Target, a minor tail protein from Bclasvirinae (possibly one domain of it): MASYDYALGFDAWTGPVEKLPPQPMEPLPPGPDATTDEQDRHVRALADHTDAKRKYEAELRKLTADDANWTEQRTPLGQNKAEAQEKVDEFAALHETNPLVKNVGLYRTPVVKWELVSD

Starting design, a 64-residue minibinder: MKSPVELLKELKKKIENNEISKDEGEKIFKEIEKEAKKQGMDPSLFKMFAIVMKLYMRLYFRNQ

Predicted starting complex, target first:
């Protein structure tokens, strides 16, 4: 019978982030009494934001493409798979939109079995 | 009473929405760490949440 030690794991970006352009911020919606001009300005602001976000995400992908700057993180969760998965599910929502974290999930390794050395 | 995970999610949303400064975010994070210890959260598990949250803060506050 194979037994496993389970772990919560992910890869974390440990490289630089200072070269990224400013984080684009979504424009606030106009109020319920907004004039036609105010509504038109908001539409244009949304278009500009979409373009800025696309450029920002492209730079982020380029920055984080270097595999050497991703570091493996693991924390043990015991040998009960269902209990370990529950902890992973609780963790998952926190990293949902974090581009500096990837490969989040449940990991396992066979339980270590020591053998007496004979020779 | 909110769990440490719920508190971290609220902090994340405030950061994403540009509602807090770096200093405010760091203060809130330290309060969440104290609450996690009080509620008996496994320190090794909290460390993993902390790593993710600190990366998030580093990204969003890199120019502060």
């Amino acid at each position: 019978m194979a037994s496993y030690d389970y772990a919560l794991g992910f890869d974390a970006w440990t490289g630089p982030v200072e070269k990224l352009p400013p984080q684009p911020m979504e424009p606030l919606p106009p109020g319920p009494d907004a004039t036609t001009d105010e509504q038109d300005r908001h539409v244009r602001a949304l278009a500009d934001h979409t373009d800025a976000k696309r450029k920002y995400e492209a730079e982020l992908r380029k920055l984080t493409a270097d595999d050497a700057n991703w570091t493996e993180q693991r924390t043990p969760l015991g040998q009960n798979k269902a209990e370990a998965q529950e902890k992973v599910d609780e963790f998952a929502a926190l990293h949902e939109t974090n581009p500096l974290v990837k490969n989040v999930g449940l990991y396992r390794t066979p339980v270590v079995k020591w053998e007496l050395v004979s020779d | 009473m909110k769990s440490p995970v719920e508190l971290l999610k609220e902090l994340k949303k405030k950061i994403e929405n540009n509602e807090i400064s770096k200093d405010e975010g760091e203060k809130i994070f330290k309060e969440i760490e104290k609450e996690a210890k009080k509620q008996g959260m496994d320190p090794s598990l909290f460390k993993m949440f902390a790593i993710v949250m600190k990366l998030y803060m580093r990204l969003y506050f890199r120019n502060q």

The target site combines strand residues such as Phe10 and Ala12, helical residues such as Val17, Phe91 and Leu94, and loops spanning Leu20 to Gln23 and Thr97 to Val101. The binder faces it with its first and third helices. All structures and outcomes here are computed predictions, not assay results. Each round edits the incumbent, the best binder so far.

## Round 1: position 55

Problem: Binder Leu55, in the third helix, packs against target Ala12 and Leu100. With tyrosine in its place, does predicted affinity rise or fall?

Solution: It falls sharply, and no reliable complex emerges. The larger, polar-tipped ring probably fits this nonpolar spot poorly.

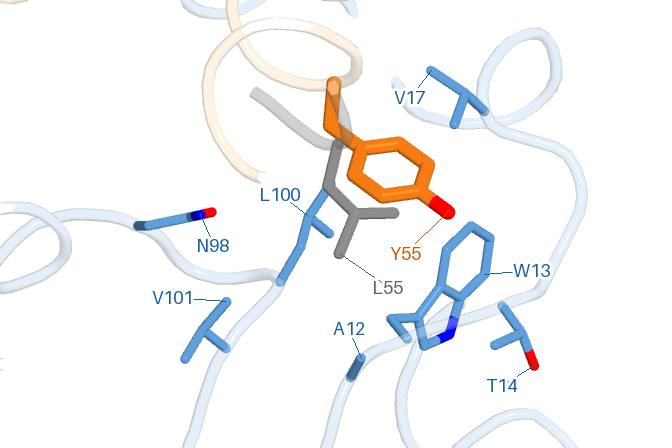
Tyrosine in place of Leu55 near target Ala12 and Leu100, with the old side chain gray, the new one orange and target residues blue. Dashes in these pictures mark polar contacts in a single prediction; the description keeps to bonds found in a majority of the models.

## Round 2: positions 5, 18 and 55

Problem: Binder Val5, in the first helix, touches target Glu90, while the binder's loop residue Asn18 has no steady partner. Does leucine in place of Val5, with aspartate in place of Asn18 and alanine in place of Leu55, impair binding?

Solution: Yes, predicted binding is severely impaired, and the binder's placement becomes uncertain. This round alone cannot separate the three edits.

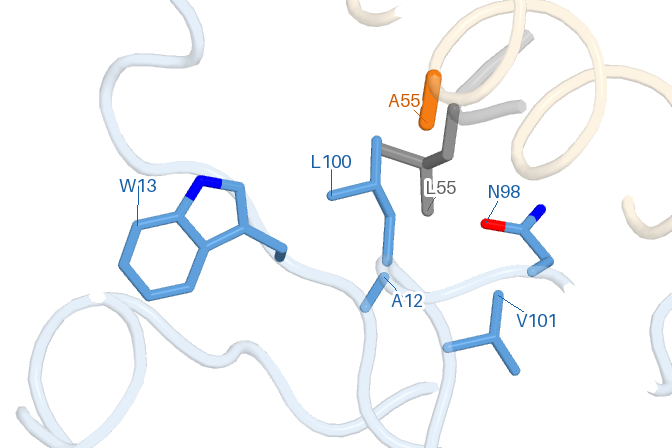
Alanine in place of Leu55, near target Ala12 and Leu100.

## Round 3: position 58

Problem: Binder Arg58, late in the third helix, hydrogen-bonds to the target's Gly15 backbone and rests on its Val17. With phenylalanine in place of Arg58, does the binder attach better?

Solution: No, it is predicted to attach far less well. The ring keeps Val17 but cannot make the hydrogen bond, a plausible cause. Binder Asn18 gains contacts, while binder Ile51 leaves target Phe10.

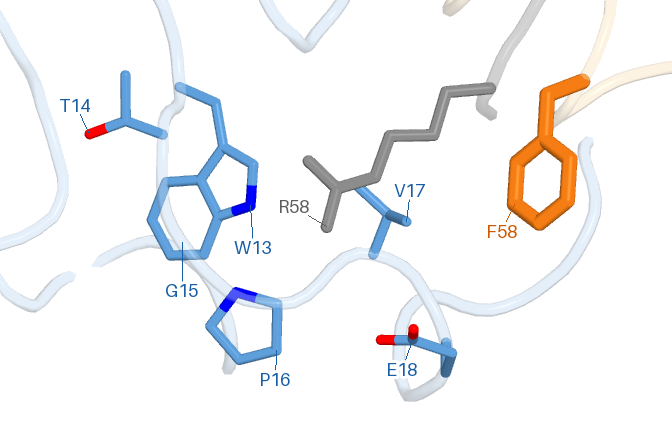
Phenylalanine in place of Arg58, near target Gly15 and Val17.

## Round 4: position 55

Problem: Suppose the incumbent acquires only alanine in place of Leu55, the residue against target Ala12 and Leu100. Which way does predicted binding move?

Solution: Steeply downward, with no dependable binding arrangement. This edit could by itself account for round 2. Alanine seems too small here, just as tyrosine seems too large.

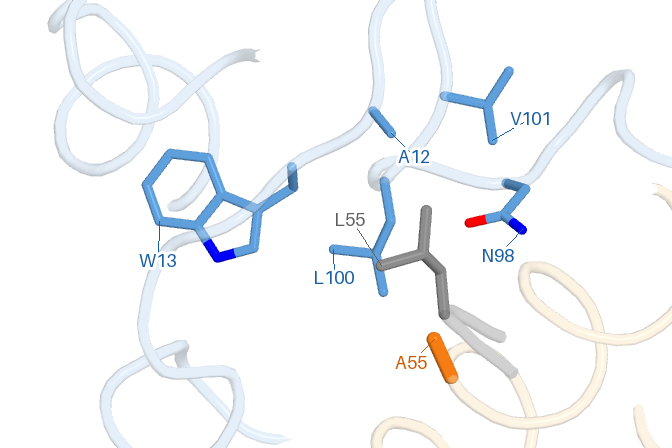
Alanine in place of Leu55, beside target Ala12, Leu100 and Val101.

## Round 5: position 58

Problem: Binder Arg58 reaches target Gly15 and Val17. Does valine in its place enhance affinity?

Solution: No, predicted affinity is greatly diminished, and the complex is poorly defined. Like phenylalanine, valine lacks a hydrogen-bonding side chain, suggesting that nonpolar contact is insufficient here.

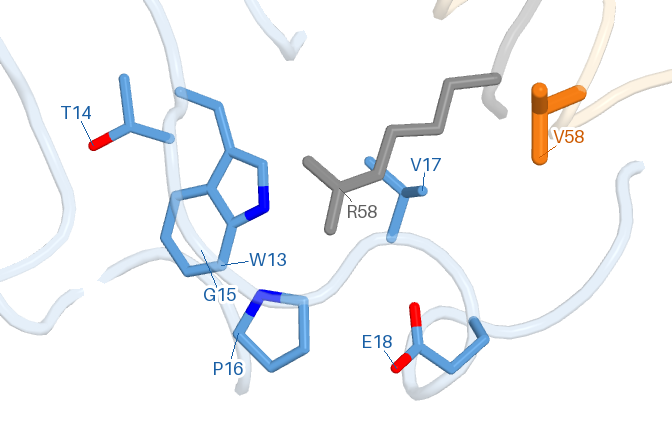
Valine in place of Arg58, near target Gly15 and Val17.

## Round 6: position 59

Problem: Binder Leu59, in the third helix, lies against target Pro99. Would isoleucine in its place give a better binder?

Solution: No, a far worse one is predicted, without a convincing fit. Isoleucine is equally large but branches nearer the backbone, which may disturb the helix or its packing.

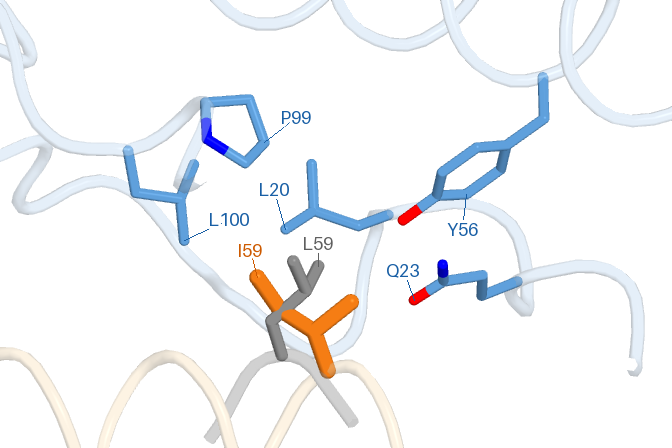
Isoleucine in place of Leu59, near target Leu20 and Pro99.

## Round 7: position 53

Problem: Binder Met53, in the third helix, only grazes target Leu94. Does serine in its place gain or lose affinity?

Solution: It loses much of its predicted affinity, and no reliable placement remains. So faint a contact cannot explain this; methionine may instead support the binder's own fold.

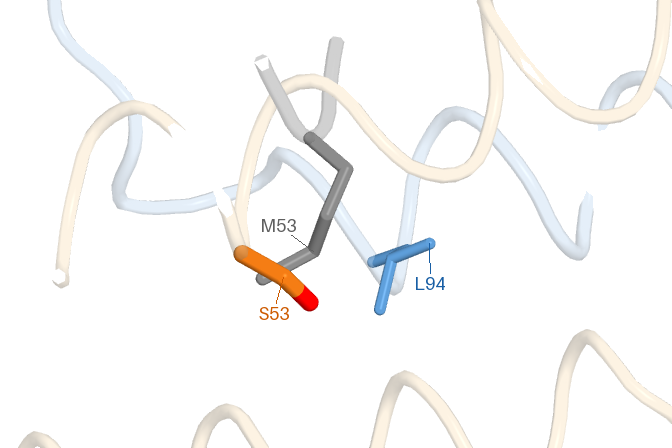
Serine in place of Met53, near target Leu94.

## Round 8: position 60

Problem: Binder Tyr60, near the third helix's end, leans on target Gln23. Does glutamate in its place impair binding?

Solution: No, predicted binding improves, and Glu60 enters the incumbent. It has no steady partner, so its contacts do not explain the gain. Shedding the ring may let the binder settle: its Lys9 meets target Ala93 and its Val52 meets Leu94, although its Glu16 loses a hydrogen bond to Thr97.

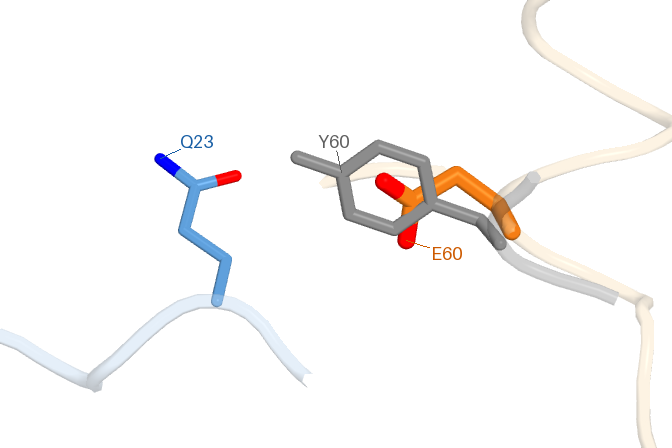
Glutamate in place of Tyr60, near target Gln23.

## Round 9: position 49

Problem: Binder Phe49, in the third helix, packs against target Glu90, Phe91 and Leu94. With tyrosine in place of Phe49, does the binder attach better?

Solution: Yes, it is predicted to attach better, and the edit is kept. Tyr49 retains Phe91 and Leu94 and hydrogen-bonds to the Phe91 backbone. Adding a polar anchor while preserving the ring probably accounts for the gain.

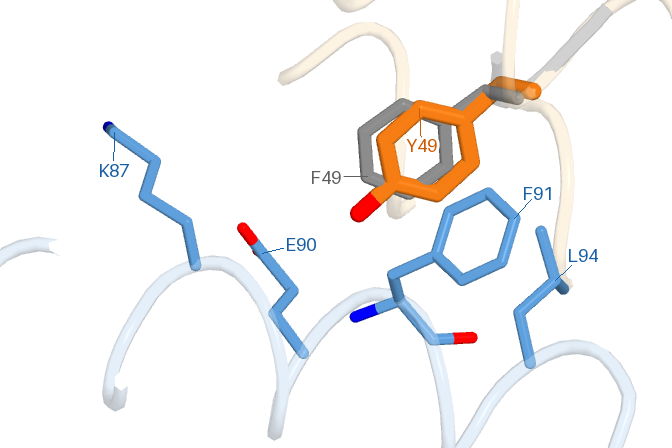
Tyrosine in place of Phe49, near target Glu90, Phe91 and Leu94.

## Round 10: position 56

Problem: Binder Tyr56, in the third helix, now just brushes target Asn98. If the incumbent acquires phenylalanine in its place, which way does predicted binding move?

Solution: It stays about flat, so the incumbent stands. Phenylalanine brushes Asn98 just as lightly, suggesting that the hydroxyl contributes little.

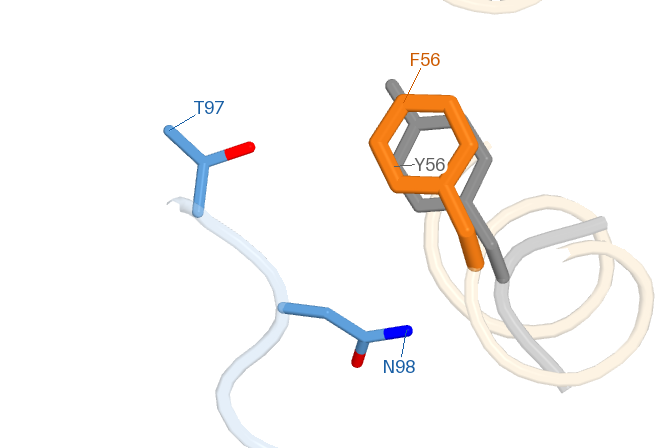
Phenylalanine in place of Tyr56, near target Thr97 and Asn98.

## Round 11: position 12

Problem: Binder Lys12, in the first helix, packs against target Leu94 and hydrogen-bonds to that residue's backbone and to Thr97. Does tyrosine in place of Lys12 enhance affinity?

Solution: No, predicted affinity is greatly diminished, leaving the binding geometry unresolved. A stiff ring probably cannot follow the flexible lysine's path along Leu94.

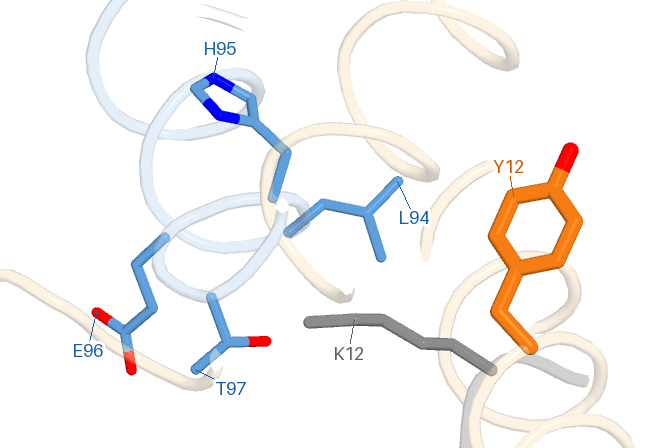
Tyrosine in place of Lys12 near target Leu94 and Thr97, with the variant laid onto the earlier design's pose.

## Round 12: position 60

Problem: Binder Glu60 scarcely reaches target Gln23. Would lysine in its place give a better binder?

Solution: No, a roughly equivalent one is predicted, and Glu60 stays. Lysine hydrogen-bonds to Gln23 without evident benefit. Since either charge serves, round 8's gain likely comes from removing tyrosine.

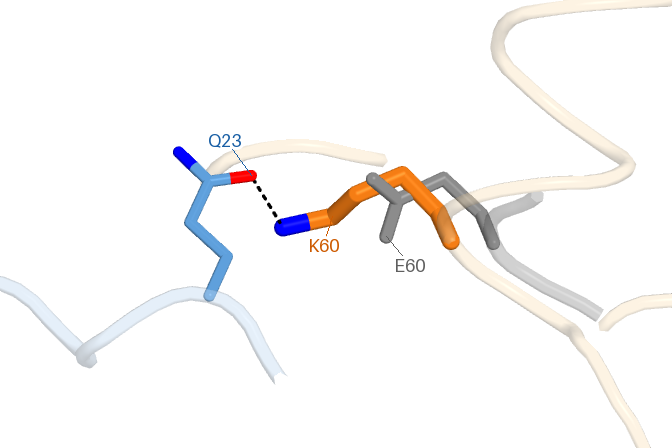
Lysine in place of Glu60, near target Gln23.

## Round 13: positions 48, 52 and 56

Problem: In the third helix, binder Met48 covers target Leu8, Phe10, Thr75 and Phe91. Binder Val52 touches target Phe10, Phe91, His95 and Val101, with a backbone hydrogen bond to Asn98, which binder Tyr56 brushes. With glycine in place of Met48, alanine in place of Val52 and leucine in place of Tyr56, is affinity gained or lost?

Solution: Predicted affinity is gained, and all three edits are kept. Gly48 makes only faint contact, Ala52 retains Phe91, His95 and the Asn98 bond, and Leu56 packs against Asn98. Binder Leu45 reaches target Thr75, binder Leu59 reaches target Leu60, and binder Arg62 bonds to the target's Glu18 backbone, while binder Lys12 loses its hydrogen bonds. Smaller side chains may seat the helix closer, but no single edit can be credited.

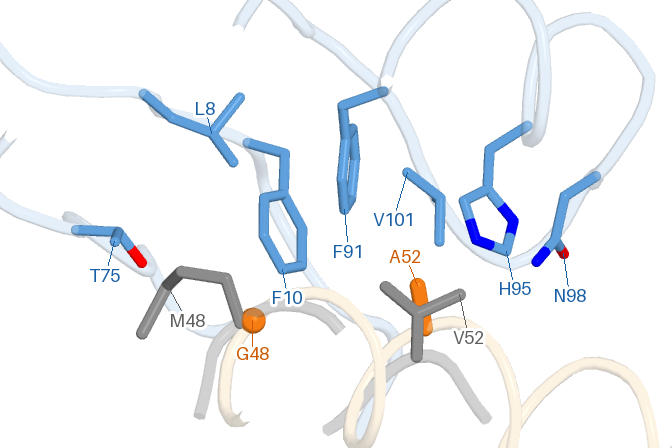
Alanine in place of Val52 and glycine in place of Met48, near target Phe10, Thr75, Phe91 and His95.

## Round 14: position 59

Problem: Binder Leu59 now contacts target Leu20, Leu60 and Pro99. Does alanine in its place impair binding?

Solution: Yes, predicted binding is impaired. Alanine touches target Pro99 and Leu100 but misses Leu20 and Leu60. Together with the isoleucine result, this suggests that both reach and shape matter.

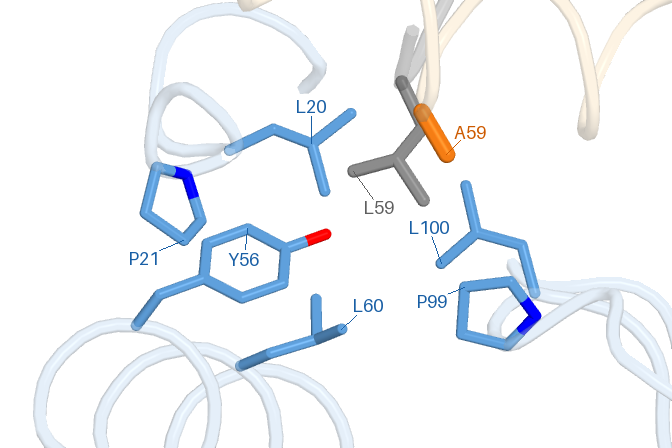
Alanine in place of Leu59, near target Leu20, Leu60 and Pro99.

## Round 15: positions 12, 45 and 49

Problem: Binder Lys12 and Tyr49 flank target Leu94, with Tyr49 also anchored on Phe91. Binder Leu45, in the third helix, touches target Thr75 and Lys87. With alanine in place of Lys12, glycine in place of Leu45 and tryptophan in place of Tyr49, does the binder attach better?

Solution: No, it is predicted to attach far less well, in a shifted position. Ala12 and Trp49 find no steady partners, and the Gly45 backbone bonds to target Tyr56. Losing the packing around Leu94 may be responsible, though the edits cannot be judged separately.

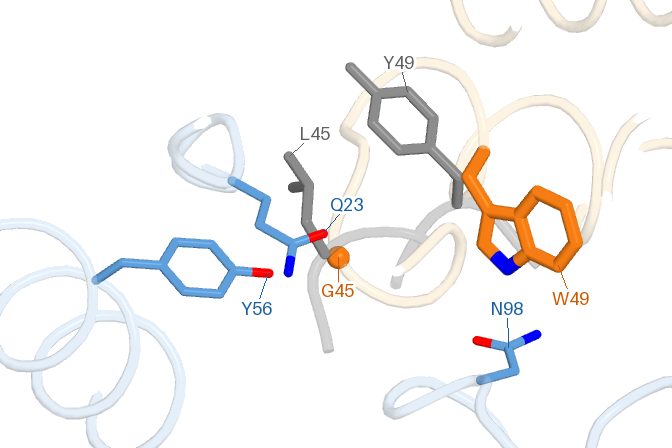
Tryptophan in place of Tyr49 and glycine in place of Leu45 near target Gln23, Tyr56 and Asn98, with the old binder laid onto the new pose.

## Round 16: positions 55, 58 and 62

Problem: Binder Leu55 touches target Ala12 and Leu100, and binder Arg58 touches target Val17. In the binder's closing loop, Arg62 packs against target Glu18, Leu20 and Pro22 and hydrogen-bonds to the Glu18 and Leu20 backbones. Given isoleucine in place of Leu55, lysine in place of Arg58 and methionine in place of Arg62, which way does predicted binding move?

Solution: Steeply downward, with no trustworthy complex. Methionine cannot reproduce arginine's hydrogen bonds, and positions 55 and 58 have already proved sensitive, so any of the edits could contribute.

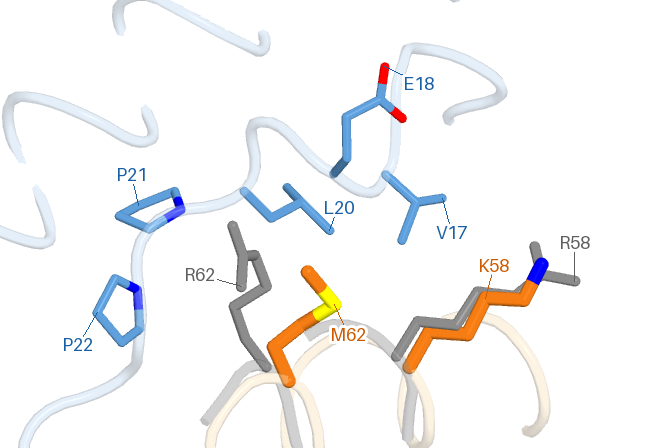
Methionine in place of Arg62 and lysine in place of Arg58, near target Val17, Glu18, Leu20 and Pro22.

## The resulting design

The best design comes from round 13 and carries Gly48, Tyr49, Ala52, Leu56 and Glu60. It is predicted to bind far better than the start, with a confidently modelled interface.

Final sequence: MKSPVELLKELKKKIENNEISKDEGEKIFKEIEKEAKKQGMDPSLFKGYAIAMKLLMRLEFRNQ

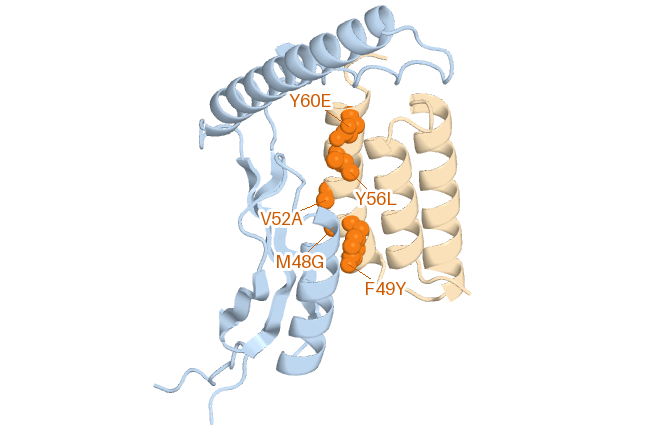
The whole final complex, with the target pale blue, the binder pale orange and side chains that differ from the start as orange spheres.

## What this target wants

The predictions favor an interface carried by the binder's third helix. They favor tyrosine at 49 against target Phe91 and Leu94, leucine at 55 against Ala12 and Leu100, and leucine at 59 against Leu20, Leu60 and Pro99. Glycine at 48, alanine at 52 and leucine at 56 are favored as a set. Arginines at 58 and 62 and lysine at 12 supply long, flexible side chains at the edges, though position 62 is never tested alone. Position 60 accepts either charge.

The predictions disfavor resizing Leu55, shortening or rebranching Leu59, nonpolar replacements for Arg58, tyrosine at 12 or 60, and serine in place of Met53, even though that methionine hardly meets the target.